# Reading an antibody interface, swap by swap

The target is a Bacillus importin N-terminal domain-containing protein, or possibly one domain of it: MLLDMKLTKKWLRLEEEDTEEDDILELLIDNAEIYIKKAVGKHYNATEENRKQAQKIALVLVTNWYDNRDLSGQVDEKVRYTIKSMVLQLQLSEETT

The starting binder is an antibody Fv: VH: QVQLQESGPGLVKPSETLSLTCTVSGFSVNKKLWHWVRQAPGKGLEWLGVIINEGNAGYNTPFTSRLTISVDTSKNQFSLKLSSVTAADTAVYYCARWSYNTFQHWGQGTLVTVSS VL: EIVLTQSPDFQSVTPKEKVTITCRASQSVFDRLHWYQQKPDQSPKLLIKHATTLESGIPSRFSGSGSGTDFTLTINSLEAEDAATYYCQQYLGLPLTFGQGTKLEIK

This is the structural model for those sequences.
């Protein structure tokens, strides 16, 4: 699991026990995982370092989609530039083992 | 626990606006993912759109010019308006909640017939 | 738009037989695929979520398999109550789409 609800809520500064937006957050977390699988492939999960980097990217995506109530799973240009170096670094860390 | 019930006119004339309401009980309508899905007689399921709150909706491509989904938090309802209807819009209309990344809860469905 | 194509469209089946229904996606949806059952005059009911996970309260004779573009719903030892129409549904992204449906009838 790339992100869980507890970490996501902590990052968004939402209370852990507040479940009012769980439906939305579950969707956004899944959209972030899909994006990373498409952009990087399976090796995002190969090492702890890769997982942590993928997690940082996912948190940026979820924060943007949450703030804009964007359900599309599409990454706007401004966000794409923000995560560009992290995505490239993760792509270049592909299967060495 | 969570119940959804569609309501609205069962007969709509061509070129007019189809209007339906889904009444939600057991949960607040606010900040949930509410969908409309339809099914023409003898045909499959067709997704129409989703709404979180007022102004934040996504529509299936063929419907972007004709479809509006809205939420009324004071009545705990969400609604569908489909303009310029034809016989092709005759269908059973379902409201549904997306939870756990599934369609977990569905209304019973309401048949709307478009006919003169 | 992701098109889901089910096979067969219709199957007449004998109780206690194994039934297999397939769903093919026009592009990879990873494991973001659900199966629903719909009986006449009823709303759809979730059977299998995330391609392979049995929904709580669904009989264990139902199972799902596959990933990417090719998915299968299996009913081991069909029962009379399983006569229904079955739909696959992808949730990789919007728009959400369903397969055209597979109708099962009892011989």

The site spans helical target residues from Asp23 to Lys38 and loop residues including Glu20, Glu21, Arg69 and Leu71. It is rich in acidic side chains, with nonpolar surface at Ile24, Leu27, Ile34 and Leu71.

All structures and changes in binding here come from computation, not measurement. Numbering runs sequentially along each chain. Antibody residues are marked heavy-chain or light-chain, and unmarked ones belong to the target. Each mutant is built on and compared with the reference, the best design so far.

## Around the edges of the acidic helix

Problem: Heavy-chain Lys32 hydrogen-bonds to the Glu20 backbone, and light-chain Tyr91 grazes D30's side of the helix at Asp30. What do heavy-chain Lys32 to His and light-chain Tyr91 to His do to predicted binding?

Solution: They impair it greatly, leaving no reliable pose. Histidine is shorter than lysine and mostly neutral, so it may suit the acidic loop less, though either swap could be responsible.

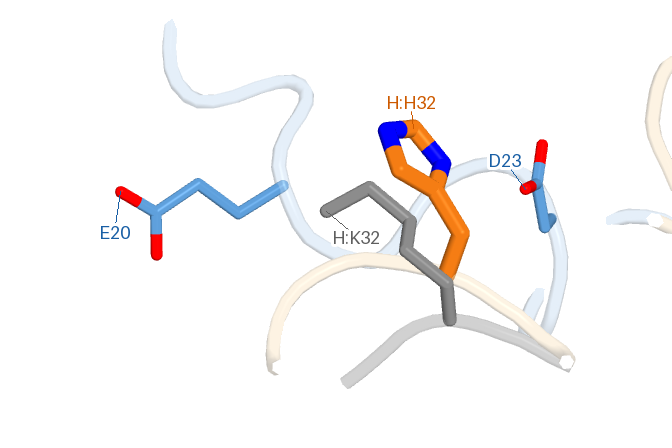
Heavy-chain Lys32 to His near Glu20 and Asp23, with the old side chain gray, the new one orange and target residues blue. Each close-up shows one of several predicted models, with close polar atoms joined by dashes; a bond that most other predictions lack is treated as absent in the text.

Problem: Heavy-chain Asn56 rests on Arg69, and light-chain Leu92 on Ile34. Is the computed effect of heavy-chain Asn56 to Asp with light-chain Leu92 to Pro positive, negative or null?

Solution: Strongly negative, and the antibody's placement becomes uncertain. Aspartate might seem a natural partner for arginine, but proline could distort its own loop and give up a nonpolar contact.

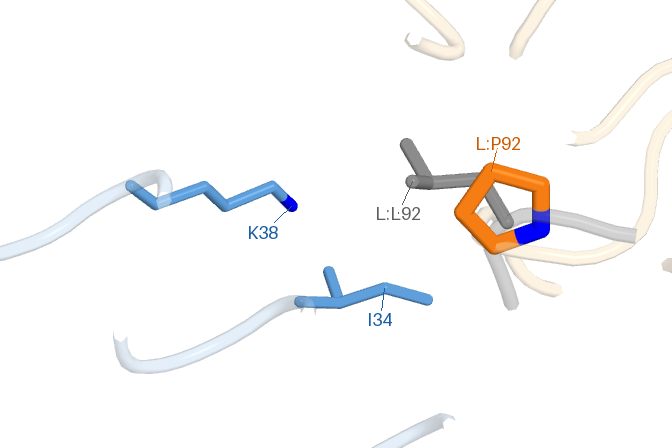
Light-chain Leu92 to Pro, overlaid on the reference pose by Ile34 and Lys38.

Problem: Heavy-chain Asn30 only brushes Glu20. Is predicted binding lower or higher after heavy-chain Asn30 to Asp and, against Ile34, light-chain Leu92 to Trp?

Solution: Much lower, with no trustworthy complex. Aspartate may repel Glu20, tryptophan may crowd Ile34, or both.

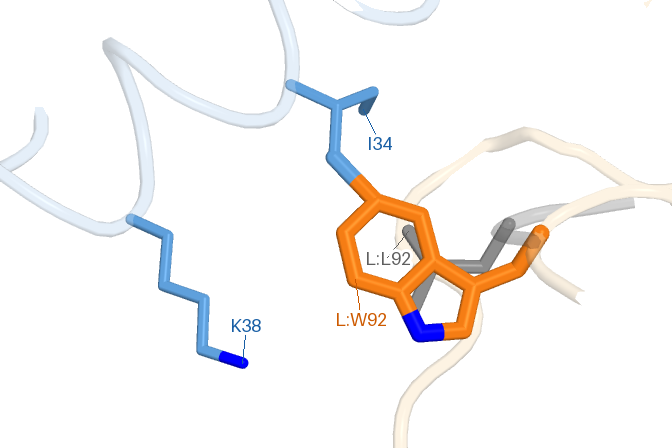
Light-chain Leu92 to Trp beside Ile34 and Lys38.

## The heavy-chain CDR3 and its neighbours

Problem: Heavy-chain Tyr100 hydrogen-bonds to Glu26 through its own backbone. What does heavy-chain Tyr100 to Arg do to modelled binding?

Solution: It improves it, and this mutant becomes the reference. The backbone bond survives, and heavy-chain Lys32 gains a salt bridge with Glu20. The arginine forms no salt bridge itself, so its benefit may be a broader attraction to the acidic surface.

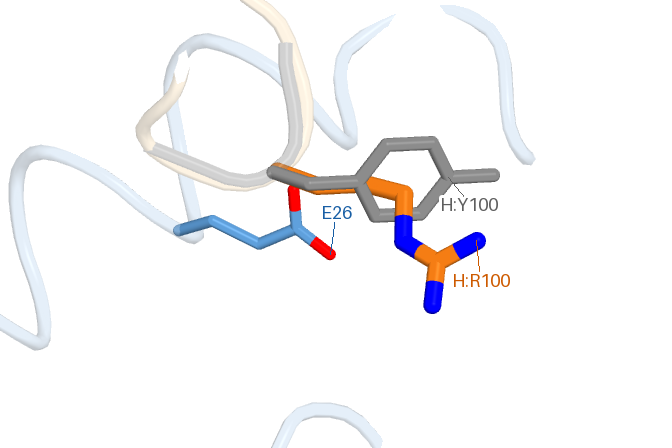
Heavy-chain Tyr100 to Arg next to Glu26.

Problem: Heavy-chain Arg97 forms a salt bridge with Asp23. Light-chain Arg32 pairs with Asp30 and Glu33, touches Ile34 and sits near the like charge of Lys37. Is the expected effect of heavy-chain Arg97 to His with light-chain Arg32 to Val positive, negative or null?

Solution: Heavily negative, and no dependable pose emerges. Removing the partners of those acids probably costs more than any relief of repulsion from Lys37.

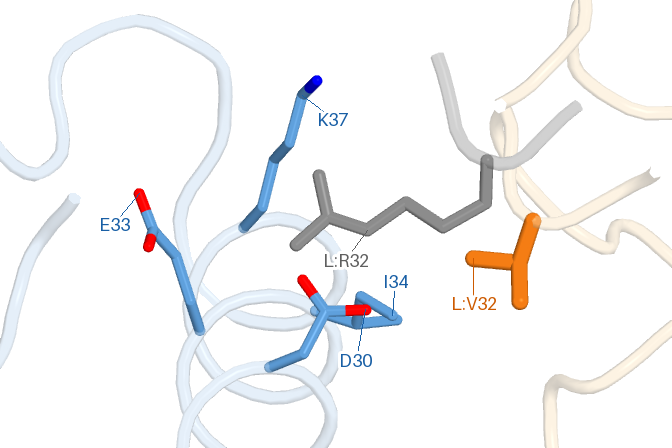
Light-chain Arg32 to Val among Asp30, Glu33, Ile34 and Lys37.

Problem: Heavy-chain Asn101 hydrogen-bonds to the Glu26 backbone, while light-chain Tyr91 skims Asp30. Is computed binding lower or higher after heavy-chain Asn101 to Gly and light-chain Tyr91 to Phe?

Solution: Far lower, with the docking left in doubt. Glycine removes the bonding amide and may loosen the loop, although the lost tyrosine hydroxyl could also matter.

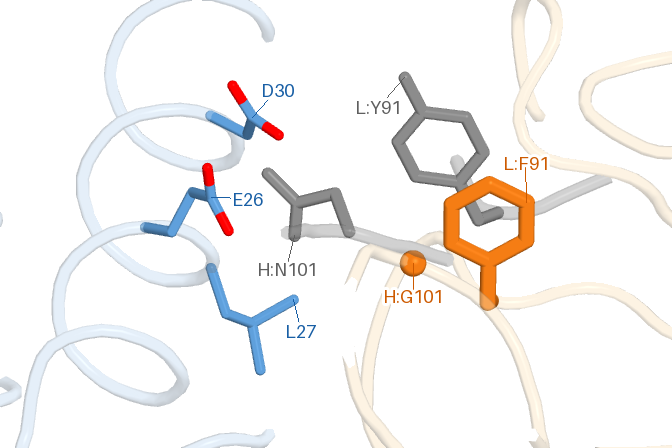
Heavy-chain Asn101 to Gly and light-chain Tyr91 to Phe, with Glu26, Leu27 and Asp30.

Problem: Heavy-chain Gly58 to Lys and heavy-chain Thr102 to Ser replace residues with no lasting target contact. What happens to predicted binding?

Solution: It improves, and both swaps enter the reference. The lysine, in CDR2, just reaches Asp70 and Ser72, the serine makes no steady contact, and heavy-chain Lys32 loses its Glu20 salt bridge. Positive charge near Asp70 may help, but these contacts do not clearly explain the gain.

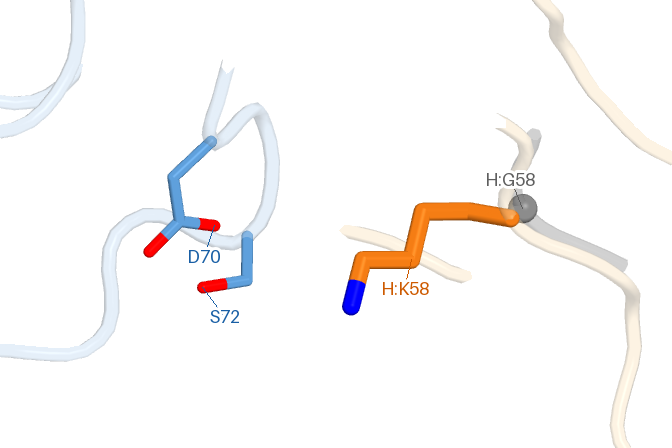
Heavy-chain Gly58 to Lys near Asp70 and Ser72.

Problem: Heavy-chain Arg97 still pairs with Asp23. Is the effect of heavy-chain Arg97 to Gly on modelled affinity positive, negative or null?

Solution: Sharply negative, and the antibody cannot be placed with confidence. This swap comes alone, so the arginine itself matters, probably by anchoring the loop to Asp23 and perhaps by supporting its shape.

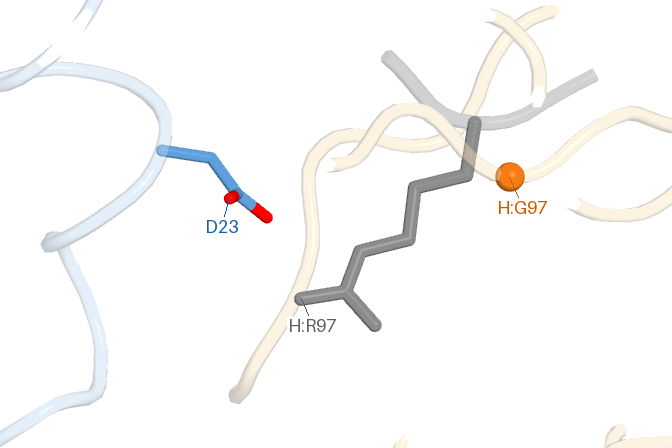
Heavy-chain Arg97 to Gly opposite Asp23.

Problem: Heavy-chain Lys31 lies against Glu20 and Glu21, and heavy-chain Asn101 touches Glu26 and bonds to its backbone. Is predicted binding lower or higher after heavy-chain Lys31 to Ser and heavy-chain Asn101 to Ser?

Solution: Much lower, without a convincing pose. The first swap removes a positive charge beside the glutamates, and the second may leave a side chain too short to reach the target backbone.

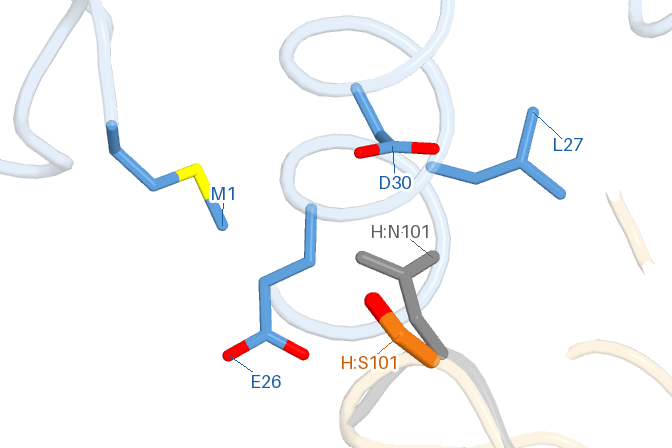
Heavy-chain Asn101 to Ser, overlaid on the reference pose by Glu26, Leu27 and Asp30.

## Around Ile24 and Leu71

Problem: Heavy-chain Ile52 contacts Ile24, Arg69 and Leu71, and heavy-chain Ser99 hydrogen-bonds to Asp23. What do heavy-chain Ile52 to Leu and heavy-chain Ser99 to Pro do to computed binding?

Solution: They improve it, and both are carried forward. The leucine keeps Ile24 and Arg69 but leaves Leu71, while the proline only brushes Asp23 and Glu26.

Nearby, heavy-chain Asn30 now hydrogen-bonds to Glu20, heavy-chain Lys32 meets Asp23, and the backbone of heavy-chain Leu33 bonds to Asp23. Heavy-chain Leu33 lets go of Ile24, and heavy-chain Asn101 loses its packing against Glu26. A better-seated heavy-chain CDR1 may outweigh those losses.

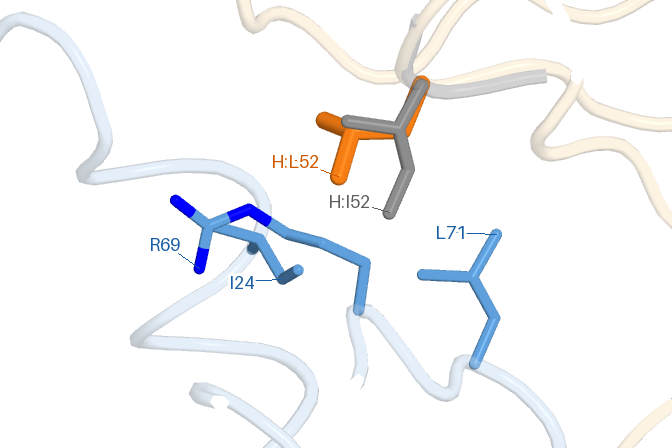
Heavy-chain Ile52 to Leu among Ile24, Arg69 and Leu71.

Problem: Heavy-chain Lys31 touches Glu20 and Glu21, and light-chain Leu92 touches Ile34. Is the predicted effect of heavy-chain Lys31 to Gly with light-chain Leu92 to Phe positive, negative or null?

Solution: Strongly negative. The antibody docks differently, with the glycine bonded backbone to backbone with Glu95. The phenylalanine lies against Tyr81 and Ser85, and its backbone bonds to Ser85. These contacts probably reflect a lost fit at the original site more than a useful alternative.

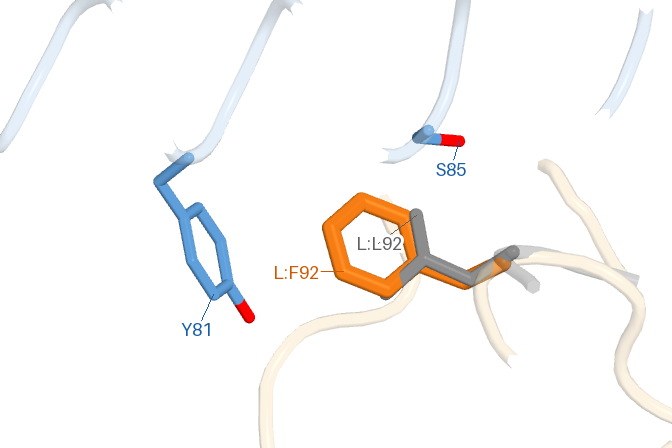
Light-chain Leu92 to Phe by Tyr81 and Ser85, with the reference antibody overlaid on the mutant's pose.

Problem: Heavy-chain Leu33 bonds to Asp23 through its backbone and nestles against Asp23, Leu27 and Leu71. Is expected binding lower or higher after heavy-chain Leu33 to Ile and, against Ile34, light-chain Leu92 to Ile?

Solution: Far lower, and no pose is credible. Isoleucine matches leucine in size but branches closer to the backbone, which suggests that shape matters at one or both positions.

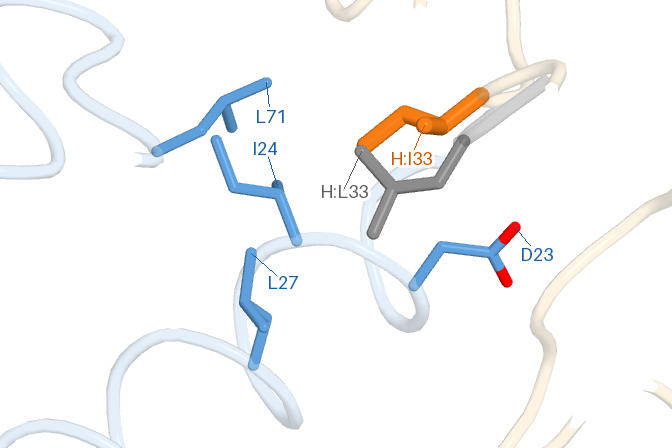
Heavy-chain Leu33 to Ile, overlaid on the reference pose by Asp23, Ile24, Leu27 and Leu71.

Problem: Heavy-chain Asn53 grazes Arg69, and light-chain Leu94 leans on Leu71. What do heavy-chain Asn53 to Trp and light-chain Leu94 to Val do to modelled binding?

Solution: They impair it severely. The tryptophan settles against Ile24 and Arg69, but the shorter valine loses hold of the target. Uncovering Leu71 may cost more than the new packing returns, or the tryptophan itself may fit poorly.

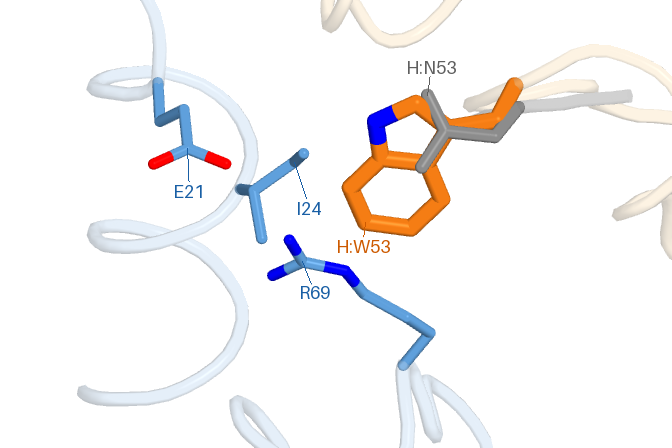
Heavy-chain Asn53 to Trp near Glu21, Ile24 and Arg69.

Problem: Heavy-chain Val50 makes only a glancing contact with Leu71. Is the effect of heavy-chain Val50 to Trp on computed affinity positive, negative or null?

Solution: Very negative. The tryptophan reaches Leu27, but heavy-chain Asn30 loses its bond to Glu20, heavy-chain Lys32 its contact with Asp23, and heavy-chain Leu33 its backbone bond to Asp23. The large ring probably levers that loop out of position.

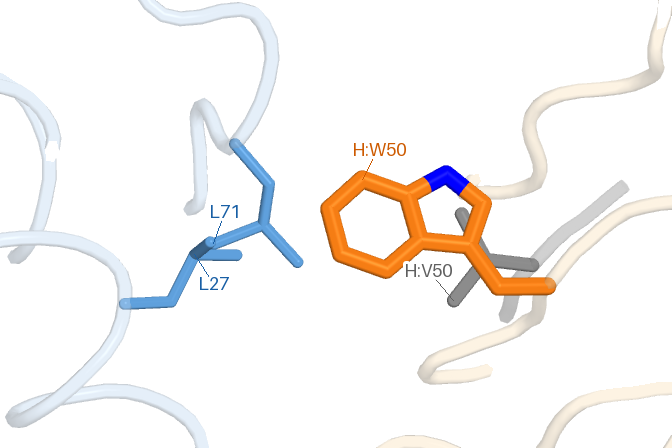
Heavy-chain Val50 to Trp beside Leu27 and Leu71.

## The surface from Glu20 to Leu27

Problem: Heavy-chain Pro99 lightly touches Asp23 and Glu26. Is predicted binding lower or higher after heavy-chain Pro99 to Ser?

Solution: Neither; it is essentially the same, and the reference keeps proline. Serine restores the hydrogen bond to Asp23, while packing against Glu26 passes from heavy-chain Arg100 to heavy-chain Asn101. Since undoing the proline changes so little, heavy-chain Leu52 probably supplies the gain of the earlier paired swap.

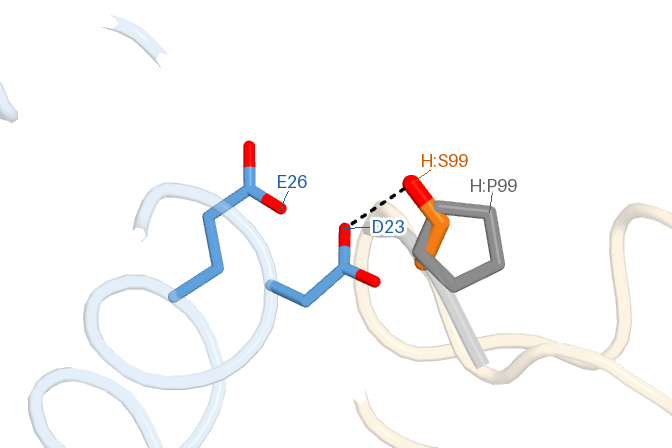
Heavy-chain Pro99 to Ser near Asp23 and Glu26.

Problem: Heavy-chain Lys31 rests on Glu20 and Glu21, and heavy-chain Asn101 bonds to the Glu26 backbone. What do heavy-chain Lys31 to Gly and heavy-chain Asn101 to Leu do to expected binding?

Solution: They impair it greatly. The glycine only skims Glu20, Glu21 and Asp23. The leucine lies against Glu26, Leu27 and Asp30 without the hydrogen bond, and heavy-chain Trp98 now meets Leu27. Added packing apparently cannot replace the lost charge, the lost bond, or both.

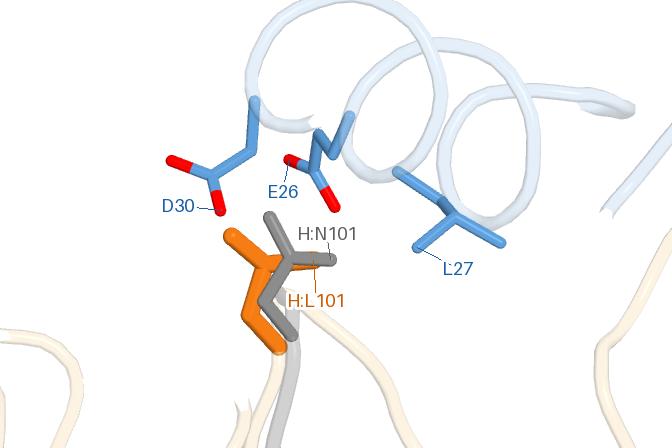
Heavy-chain Asn101 to Leu beside Glu26, Leu27 and Asp30.

Problem: Heavy-chain Leu33 sits among Asp23, Leu27 and Leu71. Is modelled binding lower or higher after heavy-chain Leu33 to Phe?

Solution: Much lower, with no reliable placement. Both side chains are nonpolar, so the flat, larger ring is probably a poor shape for this space.

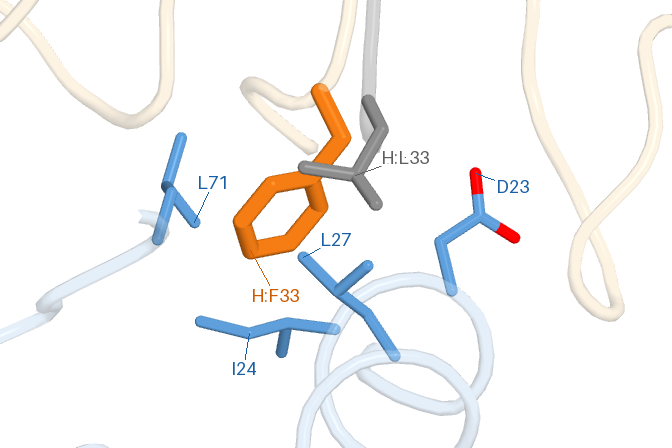
Heavy-chain Leu33 to Phe, overlaid on the reference pose by Asp23, Ile24, Leu27 and Leu71.

Problem: Heavy-chain Lys32 bonds to the Glu20 backbone and touches Asp23, while heavy-chain Leu52 contacts Ile24 and Arg69. Is the predicted effect of heavy-chain Lys32 to Ala with heavy-chain Leu52 to Ile positive, negative or null?

Solution: Strongly negative, and the complex becomes uncertain. Earlier designs dock with this isoleucine, so suspicion falls on the missing lysine, though the reversal may add to the loss.

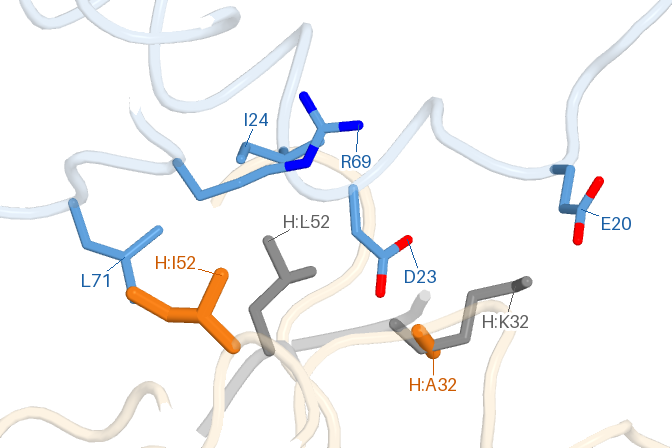
Heavy-chain Leu52 to Ile and heavy-chain Lys32 to Ala, overlaid on the reference pose by Glu20, Asp23, Ile24, Arg69 and Leu71.

## The whole interface

The best design carries the heavy-chain swaps Ile52 to Leu, Gly58 to Lys, Ser99 to Pro, Tyr100 to Arg and Thr102 to Ser: VH: QVQLQESGPGLVKPSETLSLTCTVSGFSVNKKLWHWVRQAPGKGLEWLGVILNEGNAKYNTPFTSRLTISVDTSKNQFSLKLSSVTAADTAVYYCARWPRNSFQHWGQGTLVTVSS VL: EIVLTQSPDFQSVTPKEKVTITCRASQSVFDRLHWYQQKPDQSPKLLIKHATTLESGIPSRFSGSGSGTDFTLTINSLEAEDAATYYCQQYLGLPLTFGQGTKLEIK

It is predicted to bind far better than the start, in a confidently modelled pose where heavy-chain Lys58 rests on Leu71.

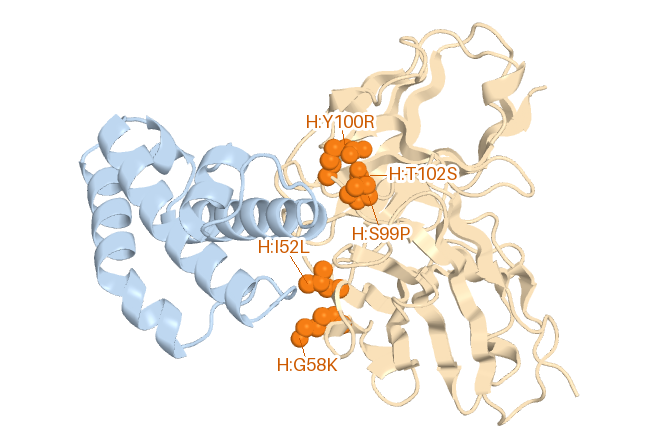
The final complex, with the target pale blue, the antibody pale orange and side chains that differ from the start as orange spheres.

The predictions favor positive side chains facing the target's acids. The clearest case is heavy-chain Arg97 at Asp23, and heavy-chain Arg100 helps near Glu26. Paired swaps give less direct support for heavy-chain Lys31 and Lys32 by the Glu20 loop, light-chain Arg32 at Asp30 and Glu33, and the amide of heavy-chain Asn101 at the Glu26 backbone.

On the nonpolar patches, they favor leucine: heavy-chain Leu33 against Leu27 and Leu71, heavy-chain Leu52 against Ile24 and, less certainly, light-chain Leu92 on Ile34 and light-chain Leu94 on Leu71. Heavy-chain position 99 accepts serine or proline.

They argue against large rings at heavy-chain positions 33 and 50, against stripping positive charge from the interface, and against extra packing that displaces the hydrogen bonds of the heavy-chain CDR1.